The binder covers a mostly helical surface of the plasmid mobilization relaxosome protein MobC, where a long strip of leucines and other nonpolar residues is interspersed with asparagines and charged side chains.

The target sequence is: MSEKRDKKETLKLQRKFNHTFKLNELENDKLKHLQSVTGMSVSKIVRDTLFNEQSILSSGRIENVEELNEYRQTQIDLMKMIEQERIELNRIGNNINQIAKQLNARNDDSFEKELEESLKLLKSITFTNREVVEQLWQRHKSIELLI

The starting design, a 65-residue minibinder with three helices, is: MSRRERRIRRKLERVRRRARRDPGNPWLQIFVKAAEILLPAVEELEERGASEEMLEQVEEVAMEI

Structure prediction before any mutation:
Amino acid sequence: MSEKRDKKETLKLQRKFNHTFKLNELENDKLKHLQSVTGMSVSKIVRDTLFNEQSILSSGRIENVEELNEYRQTQIDLMKMIEQERIELNRIGNNINQIAKQLNARNDDSFEKELEESLKLLKSITFTNREVVEQLWQRHKSIELLI
Amino acid sequence: MSRRERRIRRKLERVRRRARRDPGNPWLQIFVKAAEILLPAVEELEERGASEEMLEQVEEVAMEI
């Protein structure tokens, strides 16, 4: 396990530089609206817009709480599906590896059954949720295209 | 390399090419991972003398991805 990032890298991540800028009334109204909808600070909105390549804020895509909540929910659902699928695939891969390494010259019915069960789980992961994940991905892409 | 290994390796390459064409698609990354699990599995099972039935099960799942 690596230690925390060394002190030099940690210092680079510290936010210690100030910048100031002025906004006209229309710009300030938009910023205030973004704050009320997102709950984000001005600094966070600016950093997200400038440095987050996946930002939905940079083009005014979020006009109300419902749009933000829909985007957040779509991202949360995709992240949950991916993380759960990755965890399960790792477990299945480990099971298959153990079956293969413990196999002897005479096939044991229990190993064949365990392999069959692992393959069924892997197939289930890759196919059963496919339509849902594809629908979530298409919704995500549709929101990005509007932005 | 066995006939099964070549078929599974070709499938993995096709899956990787699909994933490269849509790099933001998280579902394609799941398919890449699944194929990456199955190739070493068939290699190890063949080395250990697994039955033809076991090898066919692995190959069948790999081709369906």

All structures and effects on binding described here are computed, not measured at the bench. Each variant carries edits to the binder and is compared with the template, the best design up to that point.

What happens when two loop residues change together, as Asp22Val and Ser51Tyr? The predicted effect is strongly negative. In the template, Asp22 hydrogen-bonds to target Trp137 and Ser51 to target Glu112. Valine cannot make the first bond, and tyrosine may be too long for the second, but the variant cannot be placed reliably on the target, and neither edit can be blamed alone.

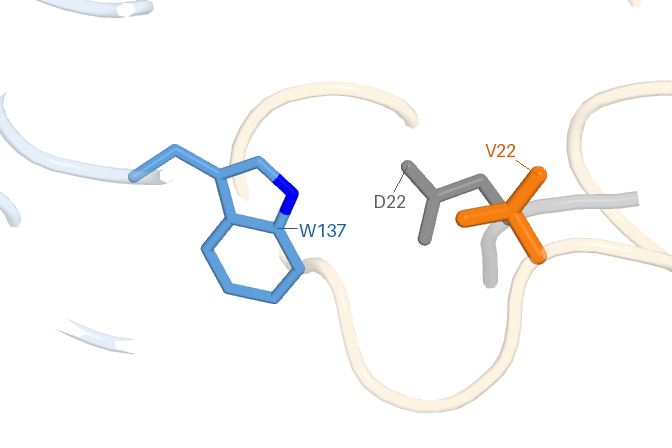
Asp22Val is laid onto the template's pose near target Trp137, with the old side chain gray, the new one orange and target residues blue. In every panel, a dashed line is a polar contact in that particular model; the text follows the consensus of the predictions, so the two can differ.

How does Leu38Tyr, in the second helix, fare? It is predicted to be very harmful. Leucine rests against target Leu122, while the tyrosine variant has no dependable modelled position. A larger ring with a polar tip probably suits this nonpolar spot poorly.

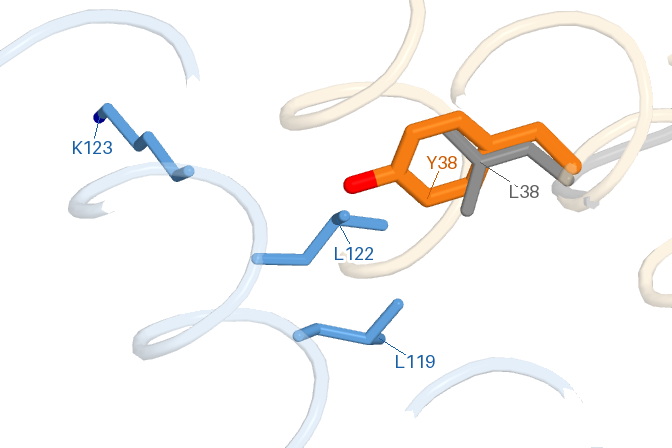
Leu38Tyr is shown with target Leu119, Leu122 and Lys123.

What does Ile30Lys do, earlier in the same helix? Its predicted effect is large and negative. Isoleucine lies against target Glu85 and Leu89, and with lysine the binder's placement becomes uncertain. Although lysine could in principle pair with the glutamate, the cost of partly burying a charge may outweigh that attraction.

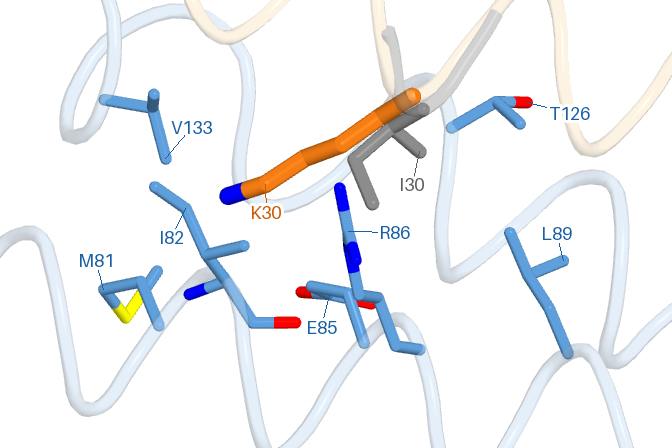
Ile30Lys is laid onto the template's pose among target Ile82, Glu85, Arg86 and Leu89.

And Ile30Leu? This edit is predicted to be harmless, with no gain. Leucine keeps the contacts with target Glu85 and Leu89 and adds Ile82 and Arg86. Nonpolar character seems to matter more here than where the side chain branches. The template keeps isoleucine.

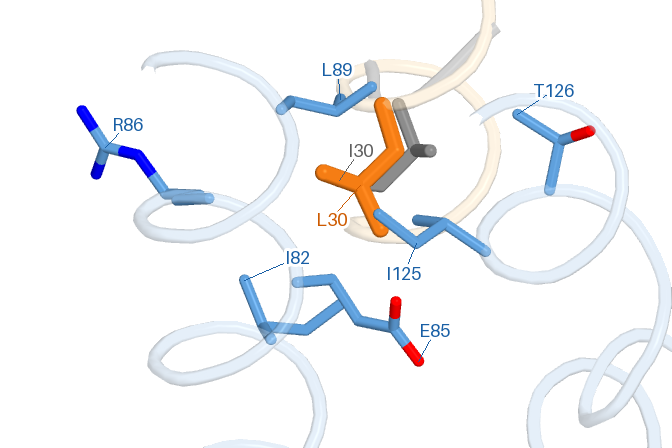
Ile30Leu appears beside target Ile82, Glu85, Arg86 and Leu89.

What follows from Arg48Ala and Glu64Ala, in the second and third helices? The predicted effect is neutral. Position 48 gives up a hydrogen bond to the backbone of target Lys101, though alanine touches Leu103 and Asn104. Position 64 loses its salt bridge to target Lys123 but stays against Phe127. Such polar links may be worth little when water can satisfy the same groups.

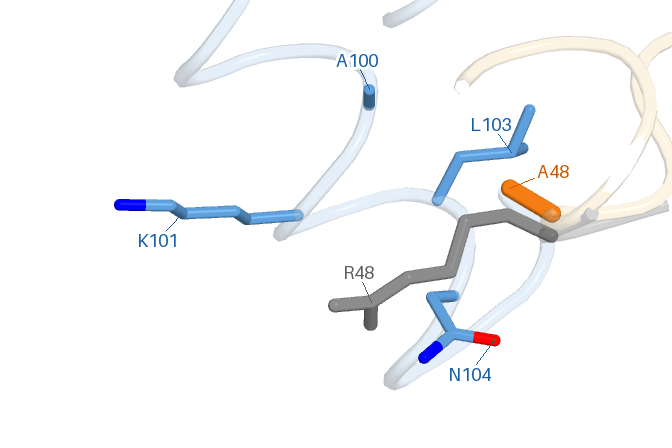
Arg48Ala is shown with target Ala100, Lys101, Leu103 and Asn104.

How about Lys33Leu in the second helix with Gln57Met in the third? The pair is predicted to be helpful, and both edits enter the template. Lys33 touches target Leu89 and hydrogen-bonds to Asn90, whereas leucine lies against Leu89 and Arg86. Met57 settles against target Glu116, which glutamine only grazes, and binder Met54 gains target Phe111. Closer packing is a plausible cause, though the two contributions cannot be separated.

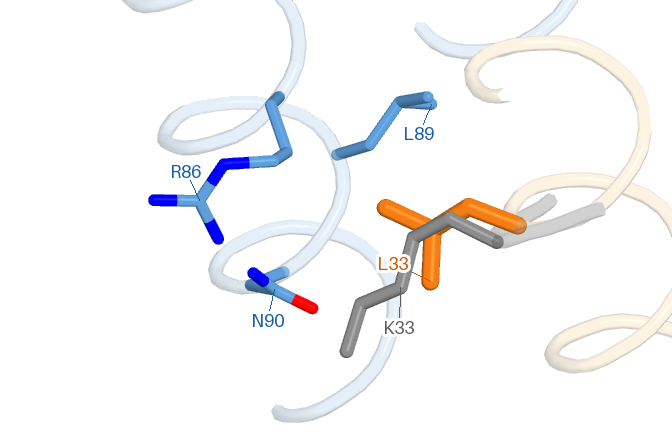
Lys33Leu appears with target Arg86, Leu89 and Asn90.

Does Arg48Met, late in the second helix, change anything? It is predicted to be harmless, and the template stands. Arginine hydrogen-bonds to the backbone of target Lys101 and contacts Leu103 and Asn104, while methionine merely brushes Ala100 and Leu103. Binder Leu45 gains target Leu115. Again the arginine's bond appears dispensable.

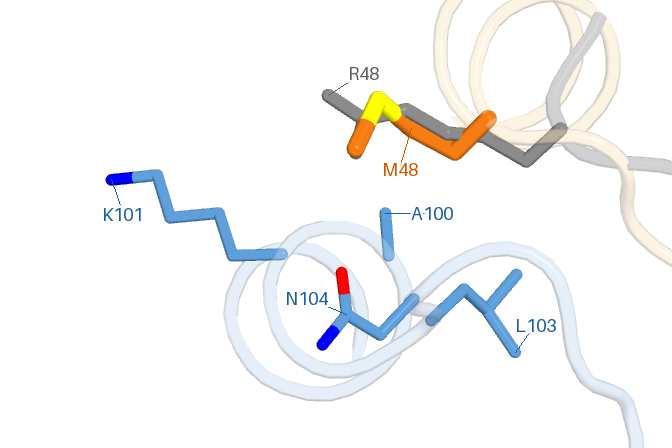
Arg48Met is drawn beside target Ala100, Lys101, Leu103 and Asn104.

What comes of Pro40Asn, within the second helix? The predicted effect is positive, so this variant becomes the template. Proline has no lasting contact with the target, but asparagine hydrogen-bonds to target Asn97, a natural pairing of amides. Replacing proline also restores a backbone hydrogen-bond donor, which may steady the helix. Nearby, binder Leu45 gains target Leu115, while binder Glu44 leaves target Ala100.

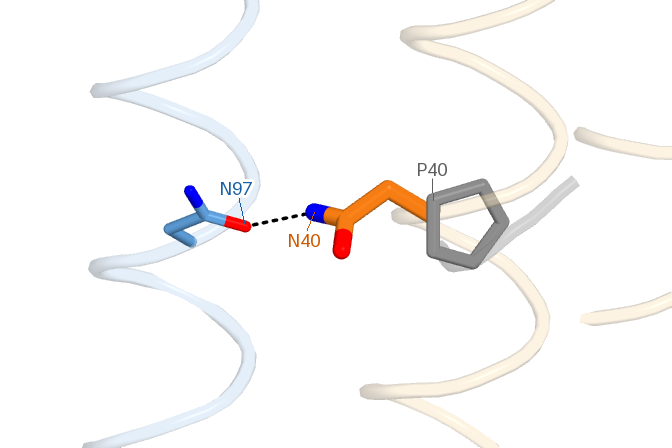
Pro40Asn is shown with target Asn97.

How does Leu38Tyr behave on this template? The predicted effect is again strongly negative. This time tyrosine is modelled against target Leu119 as well as Leu122, but binder Val61 loses target Leu119 and binder Arg48 loses target Leu103. The ring seems to win its contact by disturbing the fit of other residues.

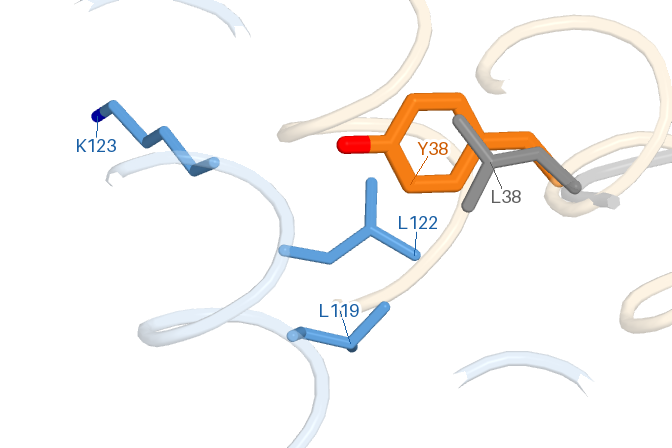
Leu38Tyr appears among target Leu119, Leu122 and Lys123.

What about Trp27Thr, near the start of the second helix? It is predicted to be helpful and is carried forward. Tryptophan leans on target Arg130 and Val133. Threonine meets target Ile82, Val133, Glu134 and Trp137, and a backbone hydrogen bond links it to Asn129. Binder Ile30 and Phe31 also reach target Asn129, and binder Pro26 reaches target Met79. The smaller residue probably lets this end sit closer, despite losses that include the bond from binder Asp22 to target Trp137.

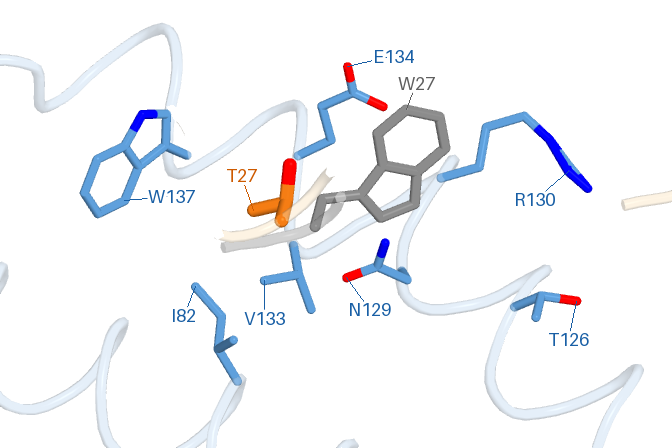
Trp27Thr is shown with target Ile82, Asn129, Arg130, Val133, Glu134 and Trp137.

Where do Leu33His and Arg48Gly, both in the second helix, lead? Together they have a neutral predicted effect and are not kept. Histidine retains target Leu89 and trades contact with Arg86 for a hydrogen bond to Asn90, perhaps an even exchange. Glycine drops arginine's bond to the backbone of target Ala100 and hardly reaches the surface.

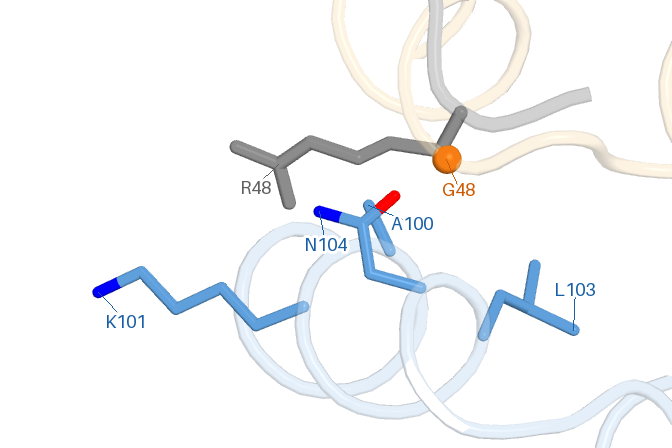
Arg48Gly appears near target Ala100, Lys101, Leu103 and Asn104.

What does Ala50Ile do in the loop between the second and third helices? It is predicted to be harmful. Alanine only skims target Leu103, whereas isoleucine engages Leu103, Glu112 and Leu115. However, binder Met54 loses target Leu103 and binder Arg48 loses target Lys101, so the added bulk may displace better-fitting neighbours.

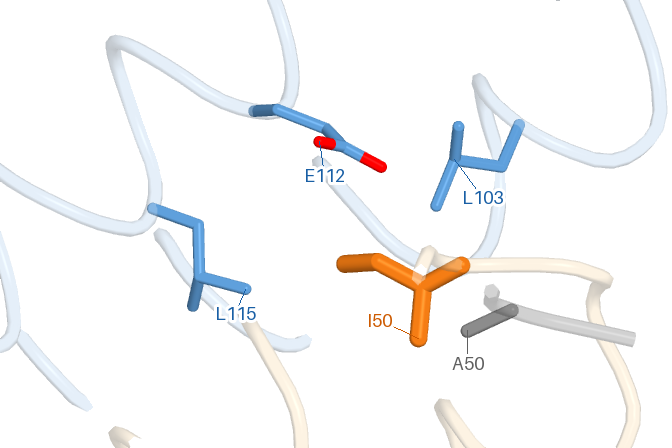
Ala50Ile is drawn with target Leu103, Glu112 and Leu115.

Does Glu53Asp, in the third helix, make a difference? The predicted effect is neutral. Glutamate puts a negative charge close to target Glu112, and the shorter aspartate does too, so any repulsion presumably remains.

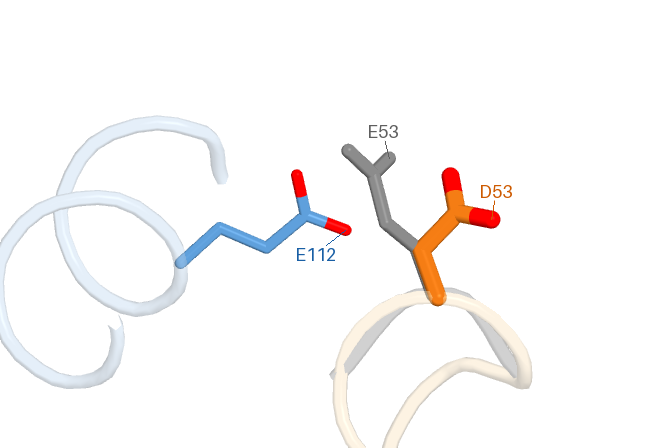
Glu53Asp is shown beside target Glu112.

How does the loop respond to Ala50Gln? This edit is predicted to be very harmful. Glutamine makes fuller contact with target Leu103 than alanine does, and among other shifts binder Leu33 loses target Arg86. Both replacements suggest that position 50 prefers a small residue, but the contacts do not explain why glutamine costs so much.

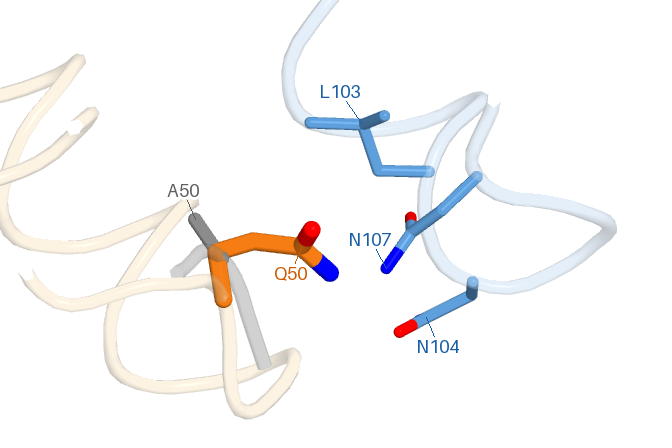
Ala50Gln appears with target Leu103, Asn104 and Asn107.

What does Ile30Leu do now that binder Thr27 is a turn away? Once more it is predicted to be harmless, and isoleucine stays. Both side chains touch target Glu85, Arg86 and Asn129, and leucine exchanges Ile82 for Leu89. One nonpolar contact apparently stands in for the other.

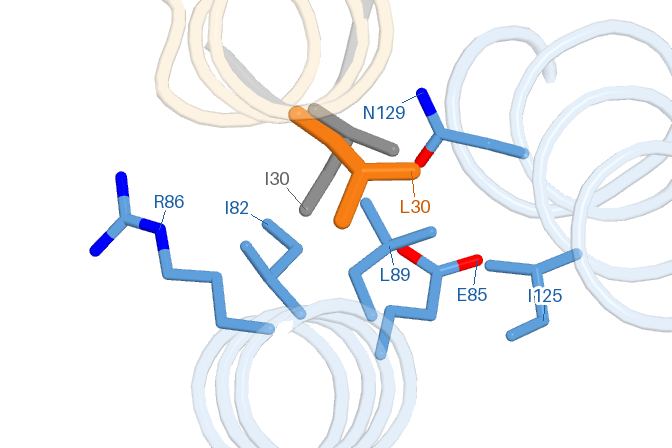
Ile30Leu is shown among target Ile82, Glu85, Arg86, Leu89 and Asn129.

What results from Gly24Phe and Pro26Val, where the first loop enters the second helix? The predicted effect is negative. Glycine lightly touches target Trp137, while phenylalanine finds no steady partner. Proline contacts target Met79, Ile82 and Trp137, of which valine keeps only Met79. The salt bridge from binder Arg18 to target Glu134 also goes. Glycine and proline often shape turns, so either edit could be distorting this one.

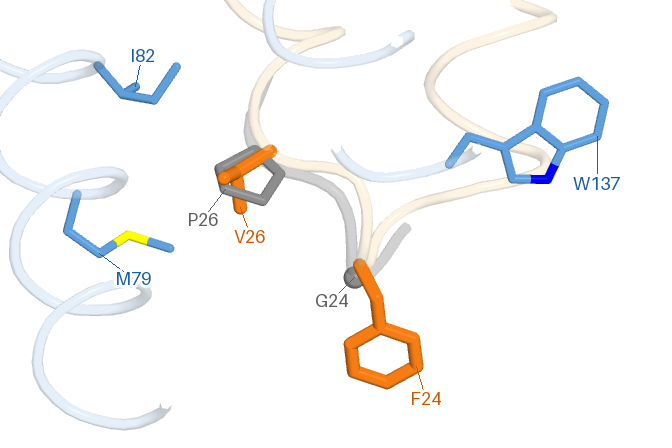
Pro26Val and Gly24Phe are drawn with target Met79, Ile82 and Trp137.

How do Phe31Trp in the second helix and Met57Phe in the third fare? The combination is predicted to be harmful. Phe31 spans target Thr126, Asn129 and Arg130, but tryptophan holds only Arg130. Position 57 keeps target Glu116 and swaps Glu112 for Leu119, while binder Met54 loses target Leu103. Either bulkier side chain may fit less well.

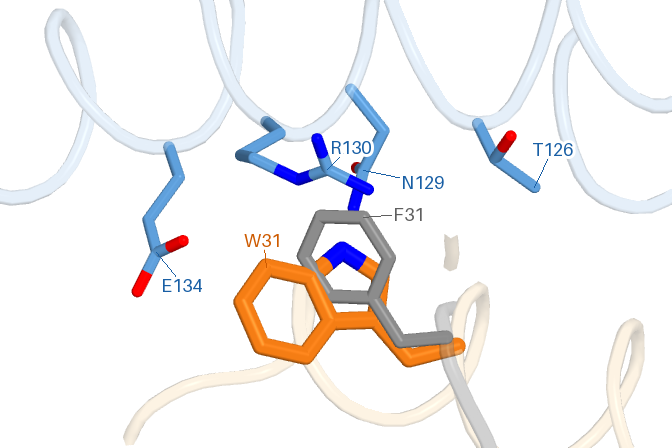
Phe31Trp appears with target Thr126, Asn129, Arg130 and Glu134.

The best design overall combines Trp27Thr, Lys33Leu, Pro40Asn and Gln57Met, and their joint predicted effect relative to the start is strongly positive.

Its sequence is: MSRRERRIRRKLERVRRRARRDPGNPTLQIFVLAAEILLNAVEELEERGASEEMLEMVEEVAMEI

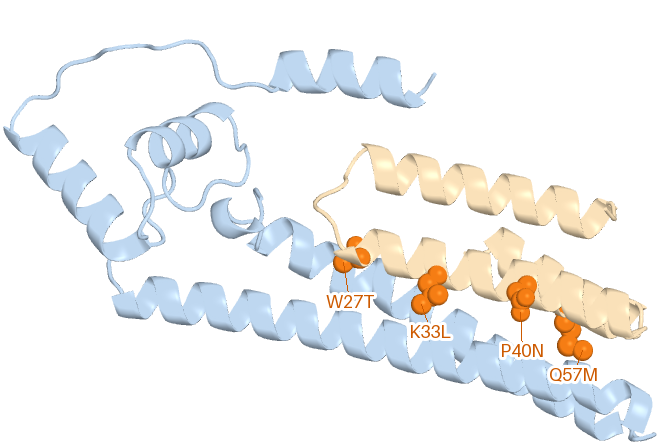
The whole final complex shows the target in pale blue and the binder in pale orange, with side chains that differ from the start as orange spheres.

Against this target, the predictions favor a nonpolar face of moderately sized side chains. Binder Ile30, Leu33, Ala34 and Ile37 cover the target from Ile82 to Gly93, with leucine equally acceptable at position 30. Binder Leu38, Leu45, Met54, Val58 and Val61 cover target Leu103, Leu115, Leu119 and Leu122, flanked by binder Met57. Around target Asn129 and Trp137, they favor the binder's small Thr27 alongside Pro26 and Phe31, and opposite target Asn97 they prefer a hydrogen-bonding asparagine to proline at binder position 40.

Binder position 48 tolerates varied side chains, and the salt bridge from position 64 appears optional. The predictions disfavor lysine at 30, tyrosine at 38 and larger residues at 50, along with the paired edits tried at 22 and 51, at 24 and 26, and at 31 and 57.